Mutations in a minibinder against a Coriobacteriia FBD domain-containing protein

A leucine flanked in sequence by an arginine and an aspartate marks the binding site on the target, an FBD domain-containing protein from Coriobacteriia. All structures and effects described here are a structural model's predictions, plausible but untested by experiment.

Target sequence: MALLERSESYGELQRVVDYLYKNARIVERLDVILAAETFDICADLREIVDLLPPGAYTRVALCVQLNSSIAGHGWGYTYGTVE

Starting binder, 85 residues: SEPEEIMAMTDEEVLALDIDEIVVEEVGPEEAIEGLPKGIRKKIKLMARQLKKLVKMWKDFTPEEKERFKKLFIQLKRLMKKAAQ

Predicted complex (target, then binder):
């Protein structure tokens, strides 16, 4: 059985979420996409961000949406979840 | 469309654009920003990368998101124009 390893990019998405909400309670999909480019997050995590439906998100709602996509890709251990 | 032509557009012309075929890659900031301070070059490069990403998603954007894209493009155009002066 292969040992699961975390990515070097583990936690990069959490940094994006923390950045987005330090001065705002609600962000839009475009804000998340732009922040992902600012932090130059890895391609896998950009894919997670790119799958966001259009809309405005509270922190809880954004994290639910991102975590759902992370789980759908099987990446919970590799990249972590967000809060 | 060509980088110089796009950068010469007024803000009103940018807002009126149907950007189905405009590619930010054709707005090559690297040559245009060669002599600028390092901090300004980094900001321009980041904005160009952001716009390049958004152009790839353009057809999936809502009308509101398309308007935000146009405003970002205007901001980059203004920054490059000011830097060239």
């Amino acid at each position: 059985m292969a040992l699961l390893e975390r990515s070097e990019s583990y936690g990069e998405l959490q940094r994006v979420v923390d950045y987005l909400y330090k001065n705002a309670r609600i962000v839009e999909r475009l804000d998340v996409i732009l922040a992902a480019e600012t932090f130059d997050i890895c391609a896998d995590l950009r894919e997670i961000v790119d799958l966001l439906p259009p809309g405005a998100y509270t922190r809880v709602a954004l994290c639910v949406q991102l975590n759902s996509s992370i789980a759908g890709h099987g990446w919970g251990y590799t990249y972590g979840t967000v809060e | 469309s060509e980088p110089e032509e796009i950068m010469a557009m007024t803000d009103e012309e940018v807002l009126a654009l149907d950007i189905d075929e405009i590619v930010v890659e054709e707005v090559g900031p690297e040559e245009a920003i060669e002599g600028l301070p390092k901090g300004i070059r980094k900001k321009i490069k980041l904005m160009a990368r952001q716009l390049k990403k958004l152009v790839k998603m353009w057809k999936d954007f809502t009308p509101e998101e398309k308007e935000r894209f146009k405003k970002l493009f205007i901001q980059l155009k203004r920054l490059m124009k000011k830097a060239a002066q």

That leucine, target Leu30, forms a nonpolar patch with Ile33 and Leu34, bordered by Glu28, Arg29, Asp31, Glu37 and Asp50. The binder meets it with helices 5 and 6 and their connecting loop. Every mutation is in the binder, and each candidate is compared with its parent, the best design so far.

Candidate 1, Lys53Tyr/Leu54Lys, alters helix 5, where Lys53 lies against target Ile33 and Glu37 and pairs with Asp50, while Leu54 covers target Leu30 and Leu34. It ranks far worse, with no reliable bound arrangement. Losing a salt bridge and placing charge on the nonpolar patch may both contribute.

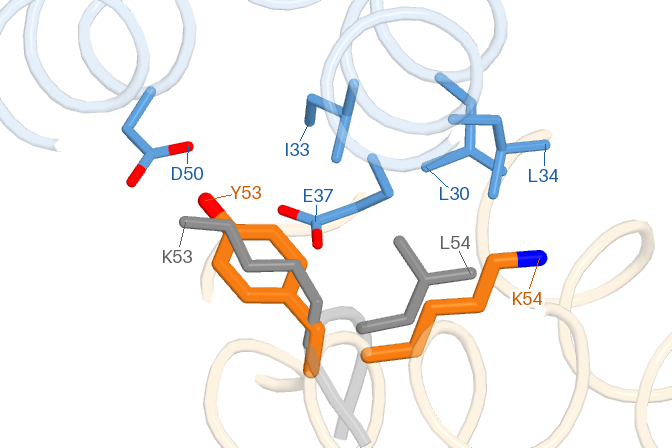
Lys53Tyr/Leu54Lys is overlaid on the parent's pose, with old side chains gray, new ones orange and target Leu30, Ile33, Leu34, Glu37 and Asp50 blue. These views use one predicted model apiece and draw its polar contacts as dashes; the discussion ignores those that don't recur across predictions.

Candidate 2 is Phe61Val/Arg68Tyr. Phe61 in the loop and Arg68 in helix 6 both touch target Leu30, and the arginine also forms salt bridges with target Glu28 and Asp31. The predicted effect is strongly negative. The binder's placement becomes uncertain, perhaps because tyrosine cannot balance the acidic pair and valine covers less surface.

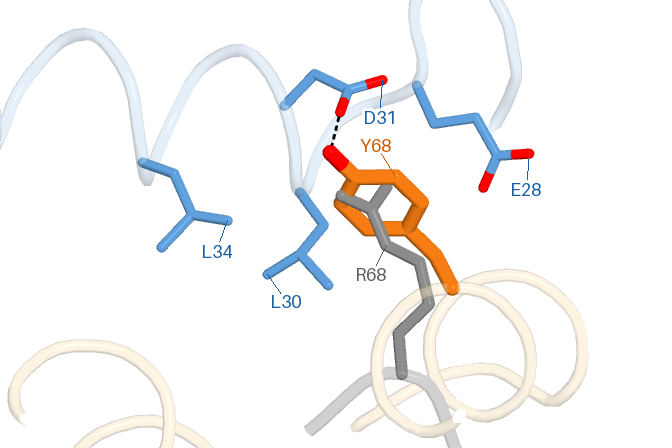
Arg68Tyr is shown with target Glu28, Leu30, Asp31 and Leu34.

Met57Trp/Arg68Ser, candidate 3, replaces the same arginine along with Met57 of helix 5, which rests on target Ile33 and Asp50. This is expected to hurt greatly, and no dependable complex emerges. Serine lacks arginine's reach and charge, while tryptophan may be too bulky.

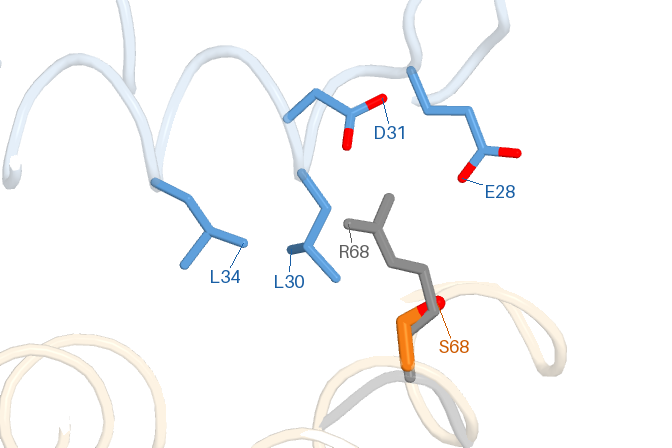
Arg68Ser is overlaid on the parent's pose near target Glu28, Leu30 and Asp31.

Candidate 4, Lys53Ser/Glu65Asp, changes the lysine paired with target Asp50 and a helix 6 glutamate that pairs with target Arg29 and touches Leu30. By the model, it is much less likely to bind, and its contacts are unresolved. Aspartate keeps the negative charge, but both shorter side chains may fall short of their partners.

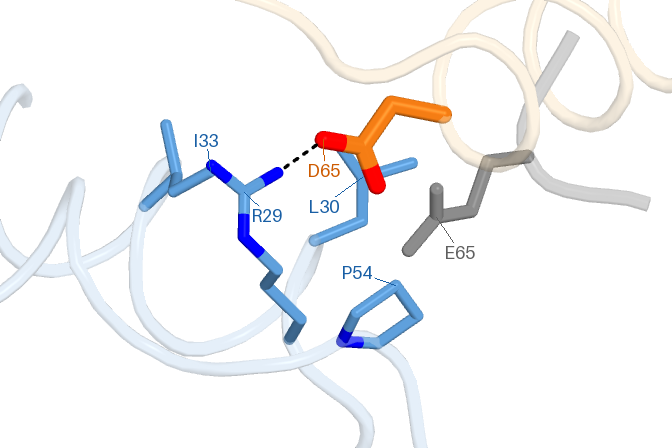
Glu65Asp appears beside target Arg29, Leu30, Ile33 and Pro54.

Candidate 5 carries Leu46Arg/Arg49Thr in helix 5. Binder Leu46 touches target Thr38; binder Arg49, close to the like-charged target Arg46, holds target Glu37 by a salt bridge and a hydrogen bond to its backbone. The candidate ranks far worse and cannot be placed reliably. Threonine probably cannot maintain that hold, though the new arginine may also be responsible.

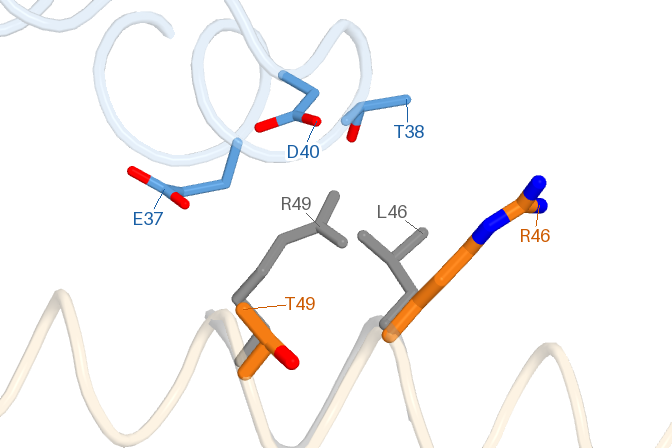
Leu46Arg/Arg49Thr is overlaid on the parent's pose near target Glu37, Thr38 and Asp40.

Leu46Thr/Arg49Lys, candidate 6, replaces the same partners of target Thr38 and Glu37. It is computed to be unfavorable. Thr46 only grazes target Thr38, and Lys49 keeps the backbone hydrogen bond but moves its salt bridge to target Asp40. Binder Gln50 also stops packing against target Glu37, suggesting that preserving charge does not preserve the local fit.

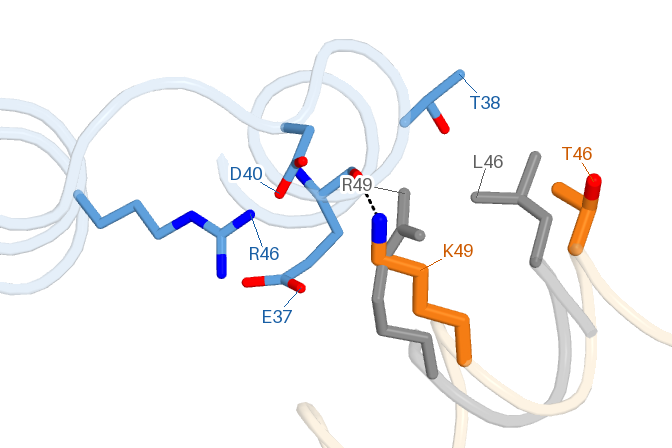
Leu46Thr/Arg49Lys is shown with target Glu37, Thr38, Asp40 and Arg46.

In candidate 7, Lys53Leu/Met57Gly changes helix 5 residues that both contact target Ile33 and Asp50. The predicted effect is large and negative, leaving no trustworthy pose. Likely causes are the lost charge and the glycine, which offers no side chain and tends to destabilize helices.

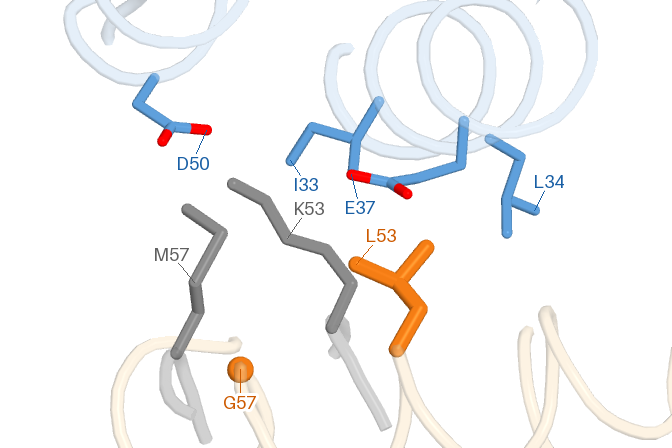
Lys53Leu/Met57Gly appears with target Ile33, Leu34, Glu37 and Asp50.

Candidate 8, Phe61Leu/Leu76Phe, changes the loop residue lying on target Leu30 and a helix 6 residue with no persistent target contact. It ranks better and becomes the parent. Leu61 only brushes target Arg29 and Leu30, Phe76 gains no lasting contact, and binder Leu72 loses its packing on target Leu34. These contacts do not explain the gain, which cannot be assigned to either mutation.

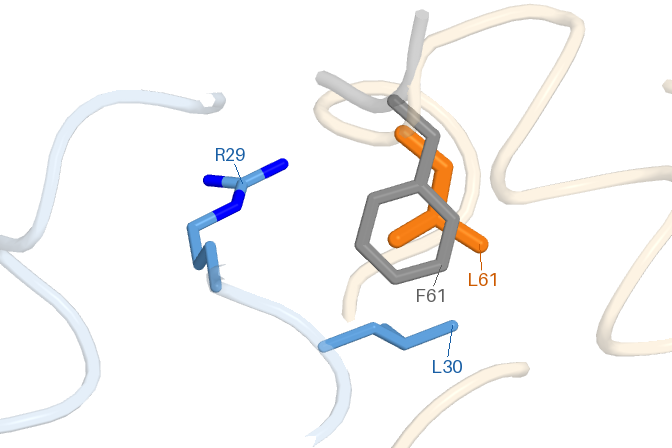
Phe61Leu is shown beside target Arg29 and Leu30.

Candidate 9 is Pro3Asp/Glu64Arg. Pro3 in helix 1 makes no lasting target contact, while Glu64 in helix 6 sits near target Glu28. The pair is expected to help greatly, and both mutations are carried forward. Arg64 forms a salt bridge with target Glu28, while Asp3 stays out of the interface. Turning repulsion into attraction is the likely explanation, although neither mutation is tested alone.

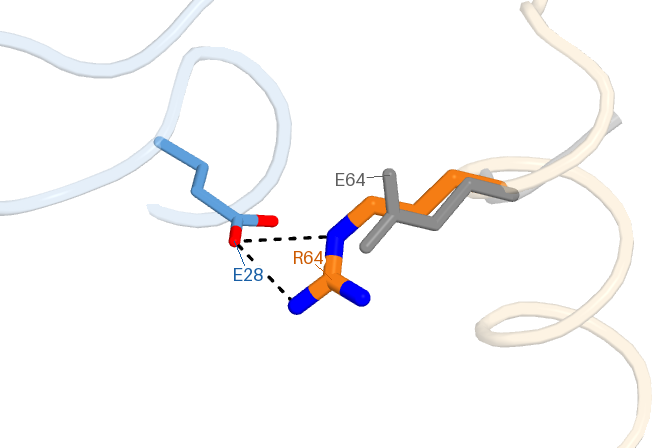
Glu64Arg is shown beside target Glu28.

Arg49His/Lys53Tyr, candidate 10, replaces the helix 5 partners of target Glu37 and Asp50. It ranks far worse than the new parent. His49 scarcely reaches target Glu37, while Tyr53 rests on target Ile33 and hydrogen-bonds to Asp50. Largely neutral side chains seem poor substitutes for cations at this acidic edge.

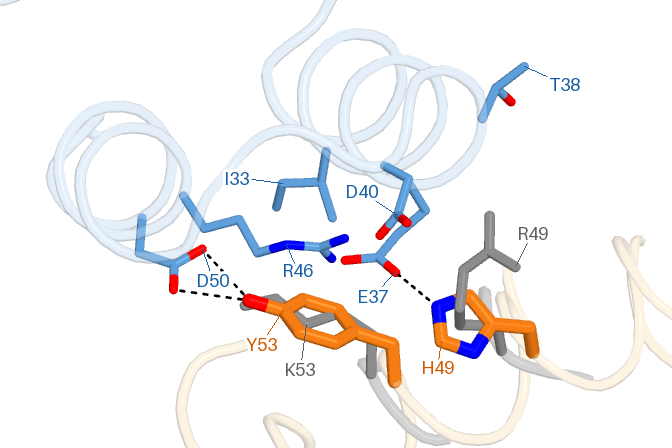
Arg49His/Lys53Tyr appears with target residues including Ile33, Glu37 and Asp50.

Candidate 11, Lys53Val/Glu65Trp, changes the residues paired with target Asp50 and Arg29. It is computed to be highly unfavorable. No clear binding geometry remains, plausibly because neither replacement can form a salt bridge.

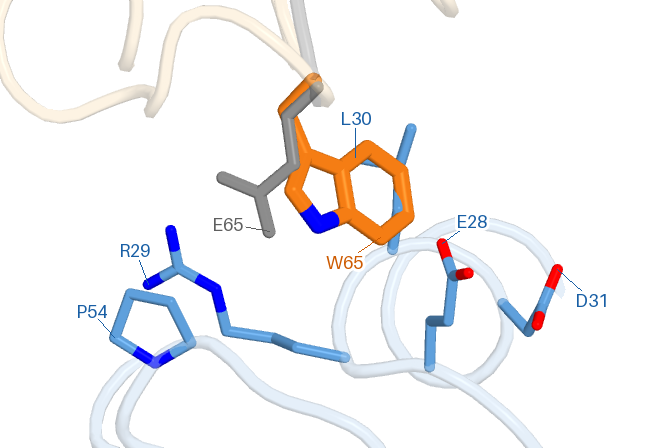
Glu65Trp is overlaid on the parent's pose near target Arg29, Leu30 and Pro54.

Candidate 12 carries Leu46Lys/Arg49Lys. In this parent, Leu46 touches target Glu37 as well as Thr38, and Arg49 still holds Glu37. The predicted effect is negative. Lys46 retains only target Thr38, Lys49 pairs with target Asp40 and loses the backbone hydrogen bond, and binder Gln50 again loses its packing on target Glu37. As in candidate 6, the new salt bridge apparently does not repay the loss around Glu37.

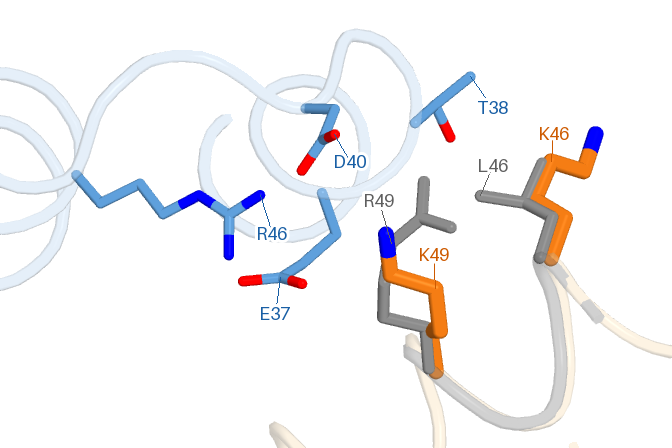
Leu46Lys/Arg49Lys is shown with target Glu37, Thr38, Asp40 and Arg46.

Glu31Gly/Met57Ile, candidate 13, alters a helix 4 residue outside the interface and the methionine that now rests on target Ile33 alone. It ranks about the same, and the parent is retained. Ile57 keeps that contact, suggesting that another aliphatic side chain of similar size can serve.

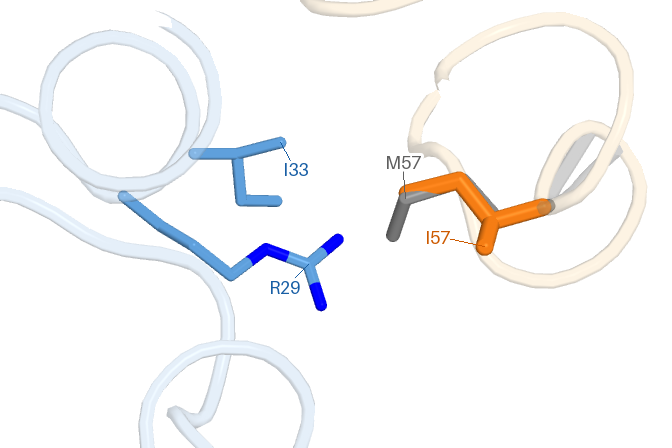
Met57Ile appears beside target Arg29 and Ile33.

Candidate 14, Val14Ile/Val24Glu, changes valines in helices 2 and 3 that have no stable target contact. The predicted effect is roughly neutral, and neither mutation is kept. The replacements also stay out of the interface, which probably explains the result.

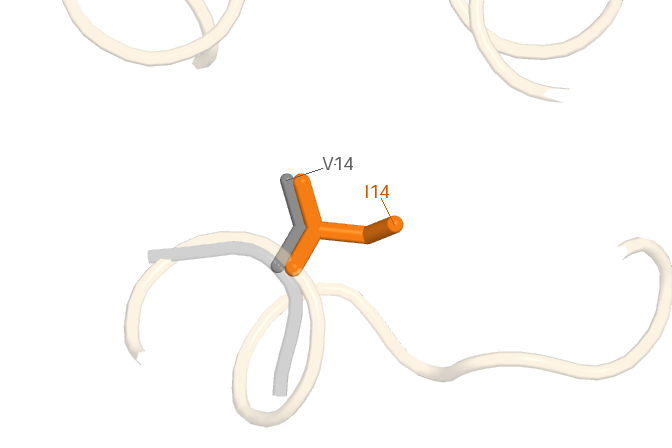
Val14Ile is shown with no target residue near enough to draw.

In candidate 15, Leu54Glu/Leu61Met replaces the leucine over target Leu30 and Leu34 and the loop leucine that brushes target Arg29 and Leu30. Binding is much less likely, by the model, and the pose is uncertain. The cost of burying a carboxylate against leucines is a probable cause, though the methionine's share is unknown.

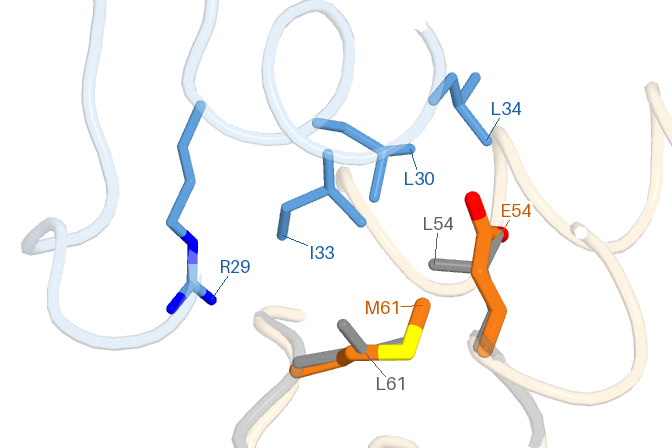
Leu54Glu/Leu61Met is overlaid on the parent's pose near target Arg29, Leu30, Ile33 and Leu34.

Candidate 16, Leu54Ala/Arg68Tyr, changes the same helix 5 leucine and the arginine bridging target Glu28 and Asp31. It is expected to hurt severely. Ala54 makes no sustained contact, while Tyr68 stays on target Leu30 and hydrogen-bonds to Asp31. Both the uncovered nonpolar surface and the missing salt bridges may matter.

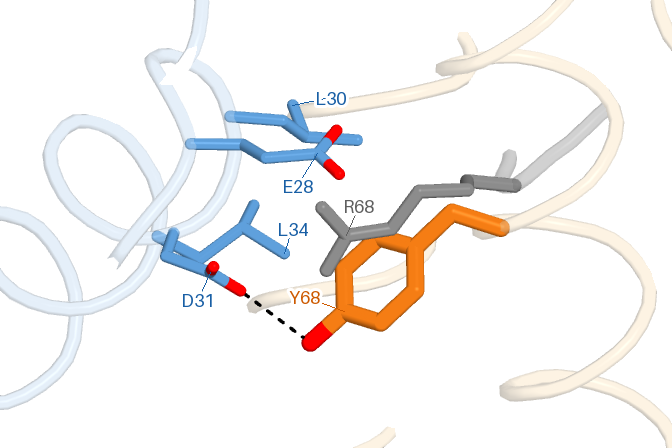
Arg68Tyr appears with target Glu28, Leu30, Asp31 and Leu34.

Met57Gln/Thr62Tyr, candidate 17, replaces the methionine on target Ile33 and a loop threonine on target Pro54. It ranks far worse. Gln57 gives up target Ile33 for a hydrogen bond to Asp50, while Tyr62 still touches target Pro54. The lost nonpolar packing may be costly, but an effect of the larger loop residue cannot be excluded.

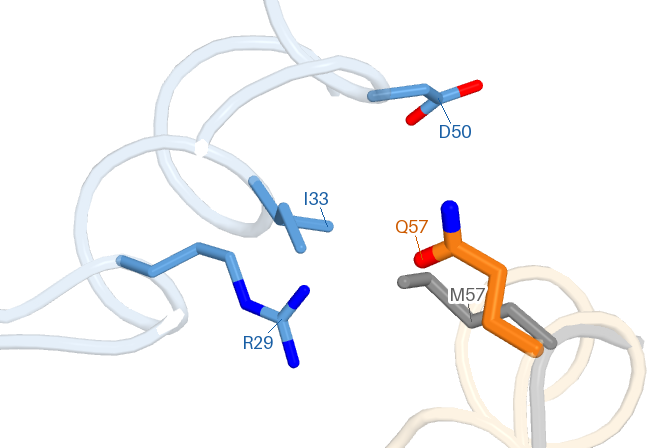
Met57Gln is shown with target Arg29, Ile33 and Asp50.

Candidate 18, Glu65Ala/Arg68Val, changes helix 6 residues that touch target Leu30 and pair with its charged neighbors. It is computed to be strongly unfavorable, with no credible docking. Short, uncharged side chains presumably leave target Glu28, Arg29 and Asp31 poorly matched.

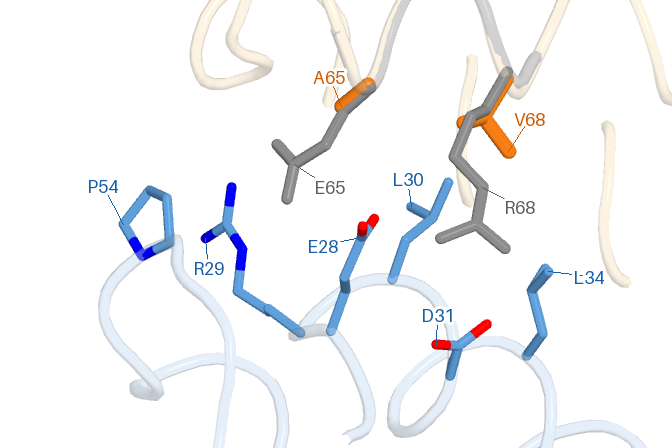
Glu65Ala/Arg68Val is overlaid on the parent's pose near target Glu28, Arg29, Leu30 and Asp31.

Candidate 19 is Glu65Tyr/Leu72Ile, replacing the partner of target Arg29 and a helix 6 leucine that lightly touches target Leu34. The predicted effect is strongly negative, and the interface is undefined. The lost salt bridge seems a likelier cause than the conservative leucine substitution, though the two are not separated.

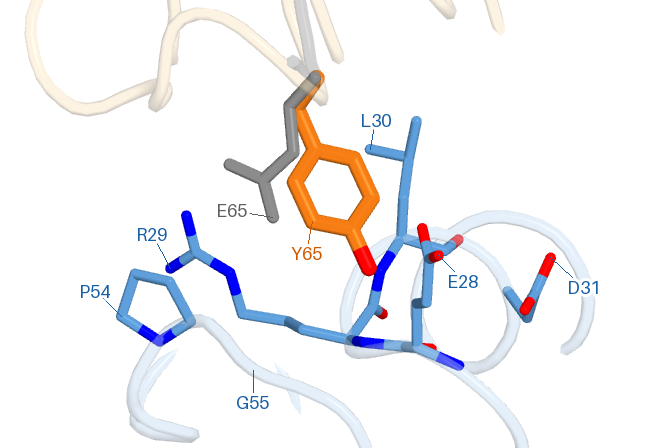
Glu65Tyr is overlaid on the parent's pose near target Arg29, Leu30 and Pro54.

The best design is candidate 9, which carries Pro3Asp/Phe61Leu/Glu64Arg/Leu76Phe. It ranks far better than the starting binder and has a confidently predicted interface.

Final sequence: SEDEEIMAMTDEEVLALDIDEIVVEEVGPEEAIEGLPKGIRKKIKLMARQLKKLVKMWKDLTPREKERFKKLFIQFKRLMKKAAQ

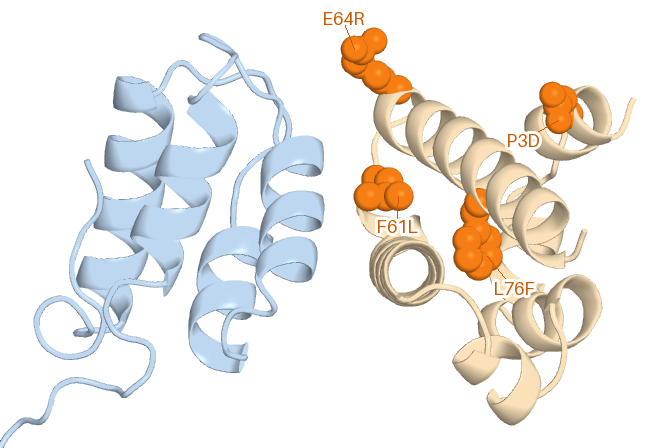
The final complex shows the target in pale blue and the binder in pale orange, with side chains that differ from the start as orange spheres.

The predictions favor a nonpolar center surrounded by complementary charges, although paired mutations make each position's role an inference. At the center, binder Leu54 covers target Leu30 and Leu34, and methionine or isoleucine at binder position 57 covers target Ile33. Along helix 5, they favor Leu46 against target Glu37 and Thr38, Arg49 paired with target Glu37, and Lys53 paired with target Asp50. On helix 6, they favor Arg64 facing target Glu28, Glu65 facing target Arg29, and Arg68 spanning target Glu28 and Asp31. Binder Gln50 and Asp60, never varied, add hydrogen bonds, and binder Thr62 rests on target Pro54. By these predictions, a binder should avoid a charged or very small residue at position 54, glycine, glutamine or tryptophan at 57, an acid beside target Glu28, and shorter or neutral replacements for the side chains that form salt bridges.